Changing a nanobody against an AsnC/Lrp ligand binding domain protein

Target sequence: MRACILVRTEPKEYKTILKRISKLSGVSFAFPALGRTDIVAKAEVEDLKGLTELVLSIGKMSGVVATETLIGMEG

Starting nanobody: QVQLVESGGGLVQAGGSLRLSCTASGYTSGIFMIAWYRQAPGKERELVAAINDDGKIDYADSVKGRFTISRDNTKNTVSLQMDSLKPEDTAVYYCNALYLSDDSPGPSYFWGQGTQVTVSS

Here is the predicted structure of the unmutated complex.
């Protein structure tokens, strides 16, 4: 299943968080949104359980302020 | 500073192939992503393909299965192999580098000059 995870970060943590997200299992691609500290993570996972685990693992990162998940999004 | 030089554009008949190259020079260690964009006359510039420093790849749906992006780390070169070309692929193709600096709160973008691709029917 495909989803987009929008990740808002504290500016000082932005680069570290982007590089960590981009290496996560289930993240097919990650990039900055609109030249700001927001990150778009494109997810490809088997099911909602896998998506939930991925979203929670991102939300636990130091410097992540908020996440929003859009299911069925295409990159 | 980062400089980008594109090459490989040209005129080709529909169904043909072209290979674009983008070579990055200067302070390249901060490059996170290199991407190909294209812009047809009267249209907005659109993403075609991207490859990040971990080797993960993204394609626009319109080119998936026909275009292949690849990277040669030894030469800081990213190539776009374009197969099964269609007249709709006619555009100026631009190389773009997304640069992450420890000294700046956000990303920087560097653009090449572009290379024309024309696909005749």
């Amino acid at each position: 299943m495909r989803a987009c995870i929008l990740v808002r970060t504290e500016p000082k943590e932005y680069k570290t968080i982007l590089k960590r997200i981009s290496k996560l299992s289930g993240v097919s691609f990650a990039f900055p949104a609109l030249g700001r500290t927001d990150i778009v993570a494109k997810a490809e996972v088997e099911d909602l359980k896998g998506l939930t685990e991925l979203v929670l693992s991102i939300g636990k990162m130091s410097g992540v302020v908020a996440t929003e998940t859009l299911i069925g999004m295409e990159g | 500073q980062v400089q980008l030089v594109e090459s490989g554009g040209g005129l080709v008949q529909a169904g043909g192939s072209l290979r674009l190259s983008c070579t990055a020079s200067g302070y390249t260690s901060g490059i996170f992503m290199i991407a190909w964009y294209r812009q047809a006359p009267g249209k907005e510039r659109e993403l075609v393909a991207a490859i990040n420093d971990d080797g993960k790849i993204d394609y626009a749906d319109s080119v998936k299965g026909r275009f292949t992006i690849s990277r040669d780390n030894t030469k800081n070169t990213v190539s776009l192999q374009m197969d099964s070309l269609k007249p709709e692929d006619t555009a100026v193709y631009y190389c773009n580098a997304l640069y992450l600096s420890d000294d700046s709160p956000g990303p920087s973008y560097f653009w090449g000059q572009g290379t024309q691709v024309t696909v005749s029917s």

The target is a TACK group transcription regulator containing an AsnC/Lrp ligand binding domain. Its site includes helix residues P11, Y14, K15, L18, K19, S22 and K23, strand residues R2, S28, F29, A30, P32 and K42, and loop residues L24, V27, R36, T37 and E74. All structures and binding outcomes here are computed, not measured.

Each round alters the template, the best binder so far, and only predicted improvements carry forward. Residues belong to the binder unless marked as the target's. Numbering runs sequentially along each chain, not by an antibody scheme.

1. In CDR1, M33 rests against target F29. How would you describe the impact on binding of M to I at position 33? Result: Positive, by prediction, and this becomes the template. I33 touches target F29 and F31. Elsewhere, D53 loses its salt bridge to target K19, D54 loses its hydrogen bond to target S22, and D61 is no longer near the like-charged target E74. A stiffer, branched side chain may suit this aromatic surface.

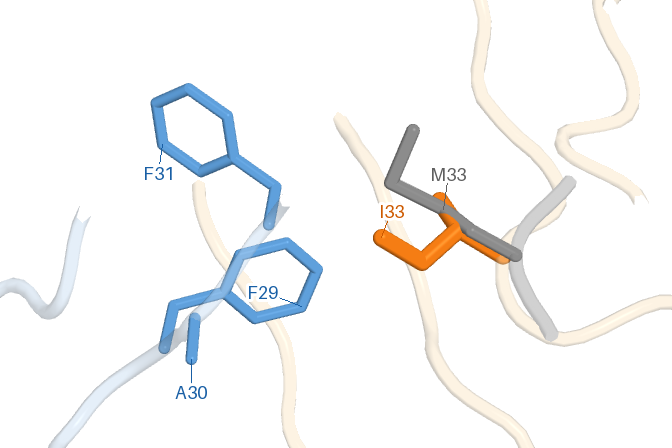
M to I at position 33 is shown with the old side chain gray, the new one orange, and target F29, A30 and F31 blue. These views use one predicted model apiece and draw its polar contacts as dashes; only those that persist from model to model count as bonds in the text.

2. In CDR3, P107 lies against target Y14 and P32, and Y109 against target L34. With P to L at position 107 and Y to F at position 109, does the binder become less sticky? Result: Yes, it is predicted to be far less sticky. No reliable bound arrangement emerges. Proline's rigidity may shape the loop, but losing the tyrosine hydroxyl could also matter.

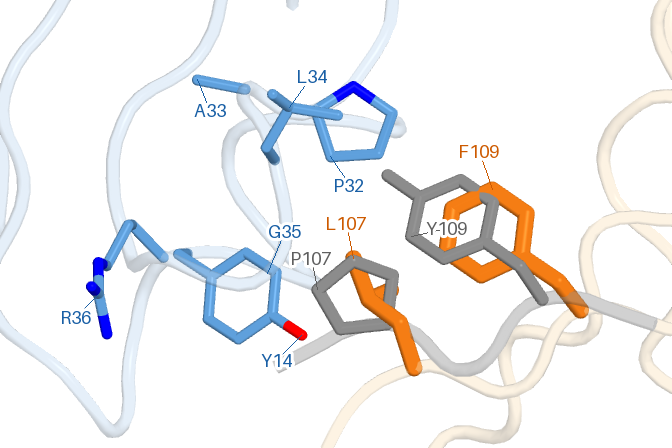
P to L at position 107 and Y to F at position 109 appear with target Y14, P32 and L34.

3. F32 in CDR1 contacts target L18, while P105 in CDR3 grazes target P11, Y14 and T37. F to M at position 32 with P to S at position 105: keep or toss? Result: Toss; predicted binding worsens. M32 meets target K19 instead, S105 has no lasting contact, and L100 gains a backbone hydrogen bond to target K15. The cost may come from lost aromatic packing or a looser loop.

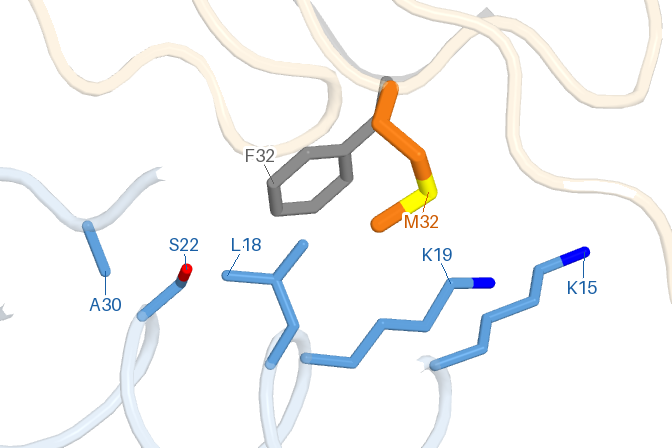
F to M at position 32 is drawn near target L18 and K19.

4. In CDR2, I57 brushes target S28 and F29. D58 sits against target F29 and K42, forming a salt bridge with the lysine. What is the impact of I to T at position 57 and D to E at position 58? Result: Strongly negative, the prediction suggests. The binder cannot be placed with confidence. Glutamate keeps the charge but may reach too far, or the more polar threonine may unsettle CDR2.

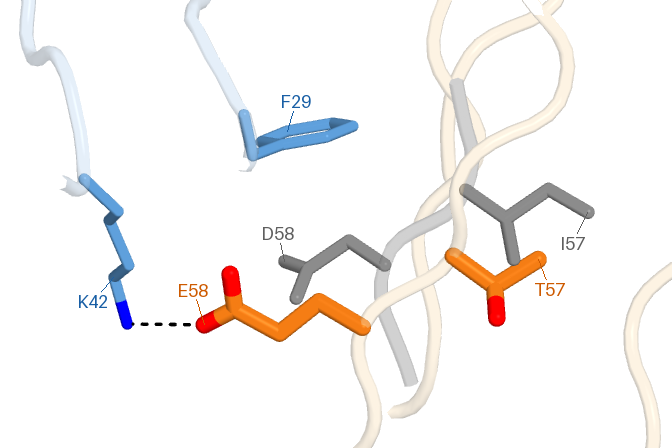
I to T at position 57 and D to E at position 58 appear with target F29 and K42.

5. The template's D58 still contacts target F29 and pairs with target K42. With D to A at position 58 alone, does the binder become less sticky? Result: Yes, much less sticky in the model. No dependable complex is found. This single change shows that the prediction relies on aspartate here, probably because alanine cannot form the salt bridge.

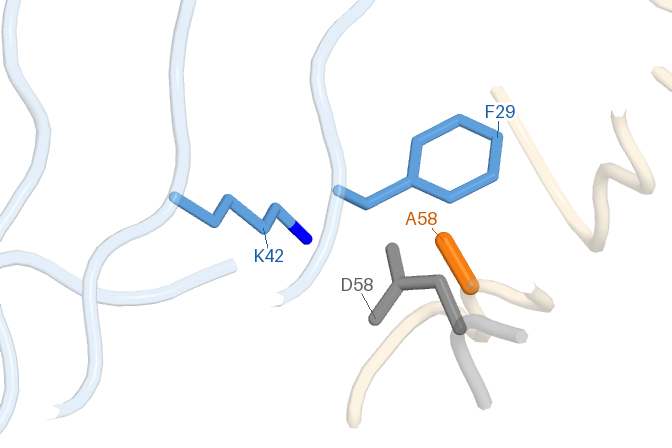
D to A at position 58 is shown beside target F29 and K42.

6. In CDR3, L98 touches target P32, and S104 has no regular partner. L to F at position 98 with S to G at position 104: keep or toss? Result: Either. Predicted binding is about the same, so the template stays. F98 reaches target Y14, L18 and P32. Y109 replaces P107 against target P32, and D61 again approaches target E74. The wider hydrophobic contact may be offset by these shifts.

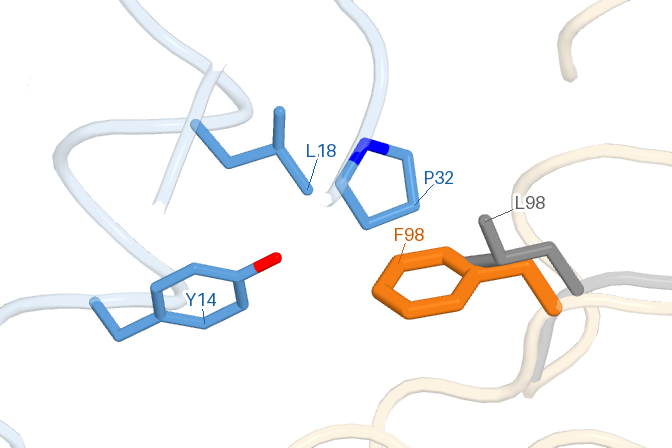
L to F at position 98 is drawn with target Y14, L18 and P32.

7. G106 in CDR3 only skims target Y14. How does G to V at position 106 affect binding? Result: Negligibly, by prediction. V106 rests against target R36, but this new contact apparently brings little net benefit.

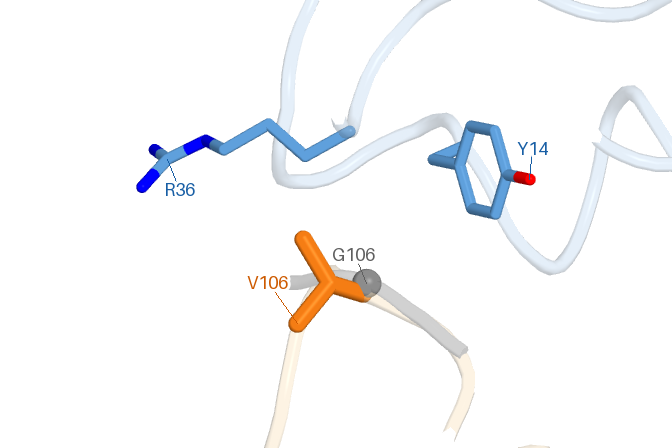
G to V at position 106 appears with target Y14 and R36.

8. F32 leans on target L18, and G106 grazes target Y14. With F to G at position 32 and G to F at position 106, is the binder less sticky? Result: Yes, it is expected to be less sticky. Neither new residue holds a steady target contact. Losing the ring at position 32 is a plausible cause, consistent with round 3, although neither round isolates it.

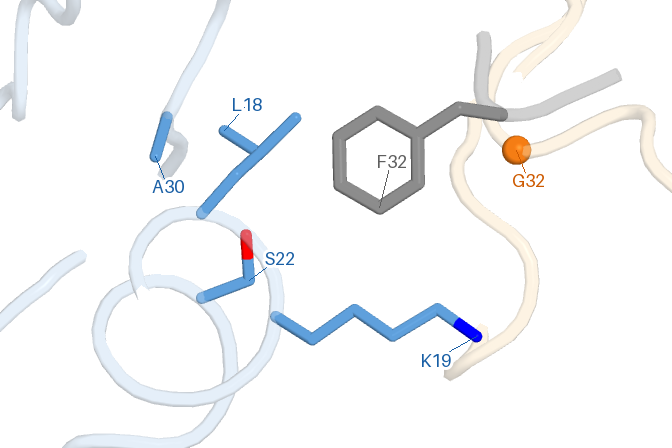
F to G at position 32 is shown with target L18, K19, S22 and A30.

9. In CDR3, L100 lies against target K15 and L18, while S101 brushes target K15. L to E at position 100 with S to V at position 101: keep or toss? Result: Toss; predicted binding worsens greatly. E100 still touches target K15 and forms a salt bridge with target K19, but leaves target L18. V101 makes a backbone hydrogen bond to target K15, P105 meets target P11, and K56 loses its hydrogen bond to the backbone of target L24. The new polar contacts may not repay the loss of hydrophobic packing.

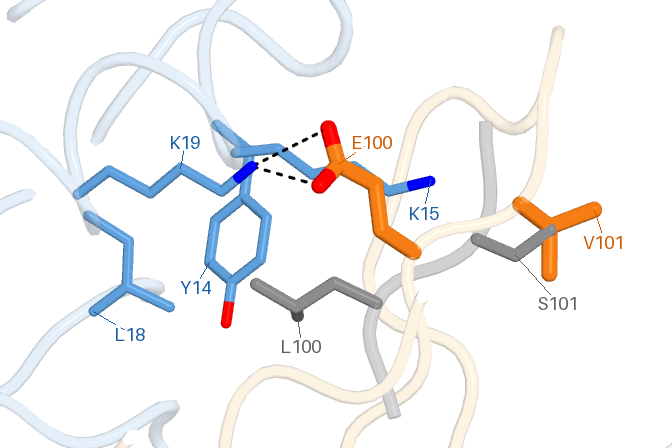
L to E at position 100 and S to V at position 101 appear with target K15, L18 and K19.

10. G106 remains in light contact with target Y14. How would you describe the impact of G to L at position 106? Result: Negligible, according to the model. L106 merely skims target G35, R36 and T37. Together with round 7, this suggests an edge position with room to spare.

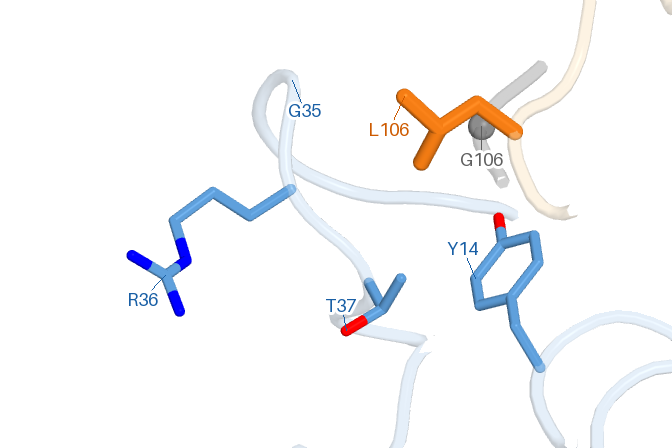
G to L at position 106 is drawn with target Y14, G35, R36 and T37.

11. D54 in CDR2 scarcely reaches target K23, and S108 in CDR3 has no stable contact. With D to Y at position 54 and S to V at position 108, does the binder become less sticky? Result: No, it is predicted to be stickier, and this becomes the template. Y54 lies against target S22 and K23, F32 gains contact with target S22, and V108 has no steady partner. The ring may cover the helix better, though an indirect effect of valine is possible.

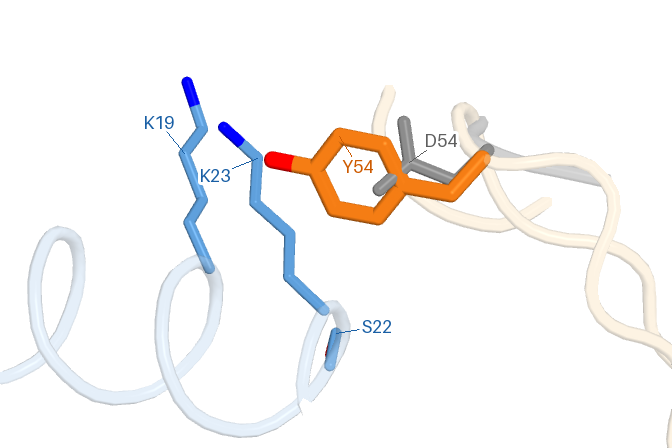
D to Y at position 54 is shown with target K19, S22 and K23.

12. N52 in CDR2 touches target F29, while S104 makes no lasting contact. N to D at position 52 with S to D at position 104: keep or toss? Result: Keep; predicted binding improves, and both changes enter the template. D52 still touches target F29, D104 has no steady partner, and P105 settles against target P11. Added negative charge may complement this lysine-rich site, but no new salt bridge appears, and neither change can take sole credit.

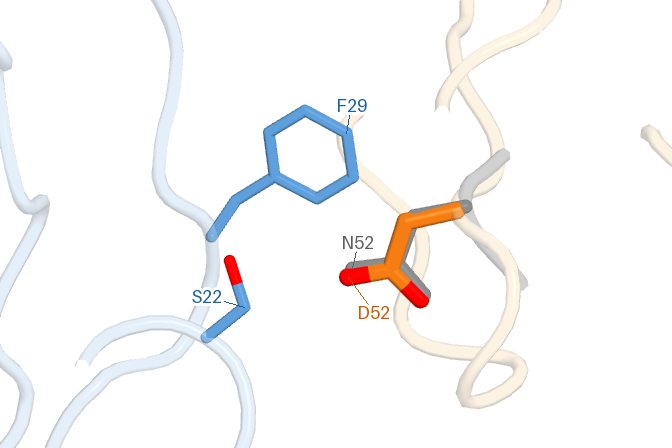
N to D at position 52 appears with target S22 and F29.

13. Y54 now covers target K19, S22 and K23, and D58 contacts target F29 while pairing with target K42. What is the impact of Y to K at position 54 and D to E at position 58? Result: Strongly negative, as computed. No trustworthy placement emerges. K54 may be repelled by the target's lysines. E58 is also suspect after round 4, although it is never tested alone.

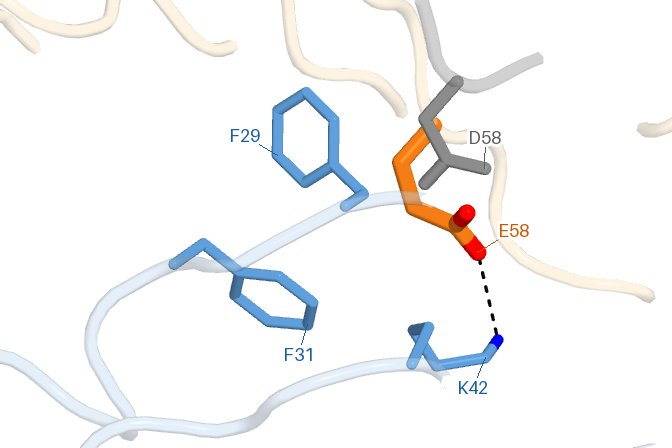
D to E at position 58 is drawn with target F29, F31 and K42.

14. L98 rests on target P32, which Y109 now only brushes. With L to R at position 98 and Y to L at position 109, is the binder less sticky? Result: Yes, far less sticky by prediction. Its bound position is uncertain. Arginine may bury a charge in a hydrophobic patch, or removing the tyrosine may weaken support for CDR3.

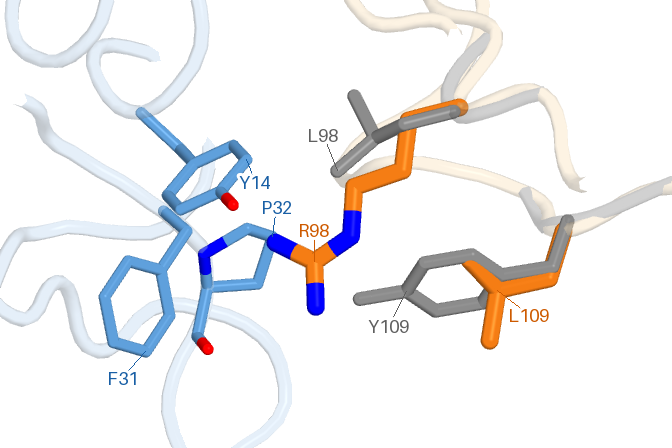
L to R at position 98 and Y to L at position 109 are laid onto the earlier design's pose beside target Y14, F31 and P32.

15. K56 in CDR2 forms hydrogen bonds to the backbone of target S22, L24 and V27, and P105 touches target P11. K to Q at position 56 with P to S at position 105: keep or toss? Result: Toss; modelled binding worsens sharply. No convincing complex forms. Lysine probably caps carbonyls at the end of the target helix better than neutral glutamine can, though losing proline may contribute.

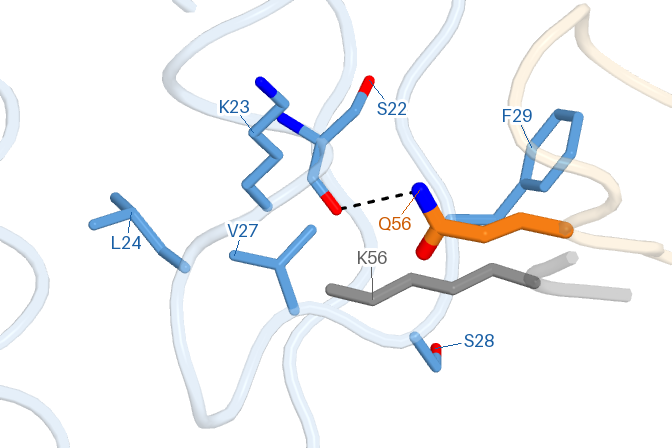
K to Q at position 56 is shown with target S22, L24 and V27.

16. I51 in CDR2 lightly touches target F29. How does I to V at position 51 affect binding? Result: Very negatively, the model suggests. V51 touches target F29 just as lightly, so the contacts do not explain the loss. Isoleucine may support CDR2 from within the fold.

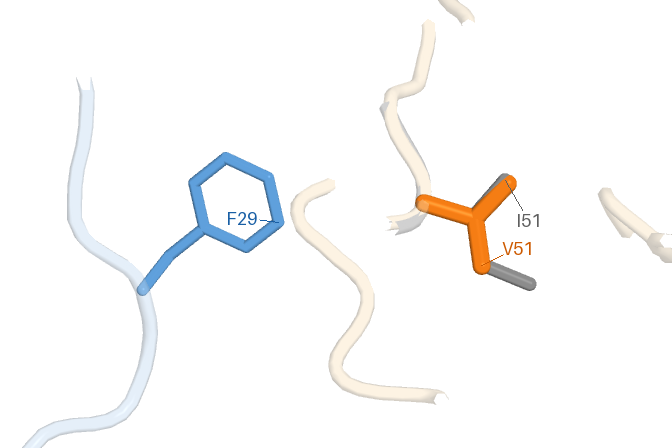
I to V at position 51 appears beside target F29.

17. In the current template, I33 rests against target F29. With I to M at position 33, does the binder become less sticky? Result: Yes, it is predicted to be less sticky. M33 touches both target F29 and F31, so reaching target F31 cannot by itself explain round 1. Isoleucine's shape or lower flexibility is the likelier advantage.

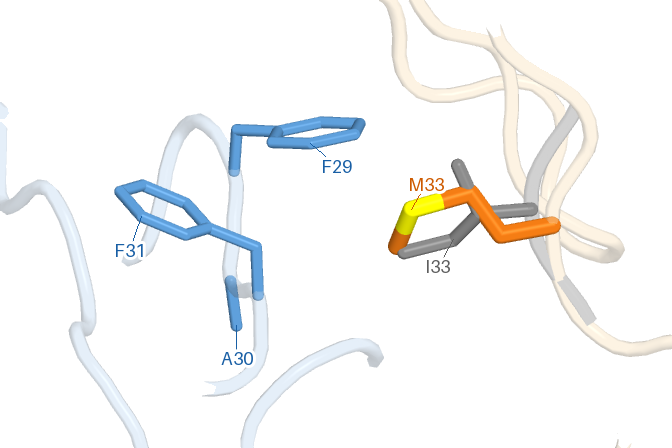
I to M at position 33 is drawn with target F29, A30 and F31.

The best design is the template from round 12, predicted to bind far better than the start and with a confidently modelled interface. It carries M to I at position 33, N to D at 52, D to Y at 54, S to D at 104 and S to V at 108.

Final nanobody: QVQLVESGGGLVQAGGSLRLSCTASGYTSGIFIIAWYRQAPGKERELVAAIDDYGKIDYADSVKGRFTISRDNTKNTVSLQMDSLKPEDTAVYYCNALYLSDDDPGPVYFWGQGTQVTVSS

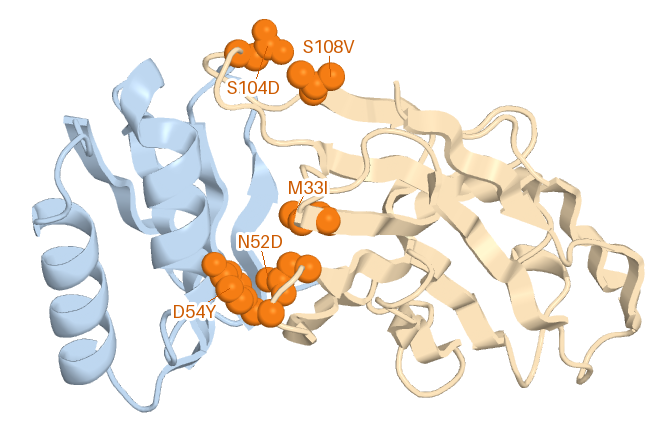
The final complex shows the target in pale blue, the binder in pale orange, and side chains that differ from the start as orange spheres.

On the target's strands, the predictions favor branched, hydrophobic I33 beside A50 and D52 on target F29, with short, acidic D58 paired to target K42. Along the target helix, they favor aromatic F32 and Y54, hydrophobic L100, and K56 bonding to the backbone. D102 pairs with target K15, though it is never varied. L98 and P107 provide nonpolar cover for target P32, and P105 meets target P11. Many of these preferences rest on paired changes, and only those at positions 33, 51 and 58 are isolated.

The predictions argue against shortening I51, replacing D58, putting charge at positions 98 or 100, or giving up F32, K56 or the CDR3 prolines. Extra bulk at position 106 brings no predicted gain, and additional contacts alone are a poor guide to a better design.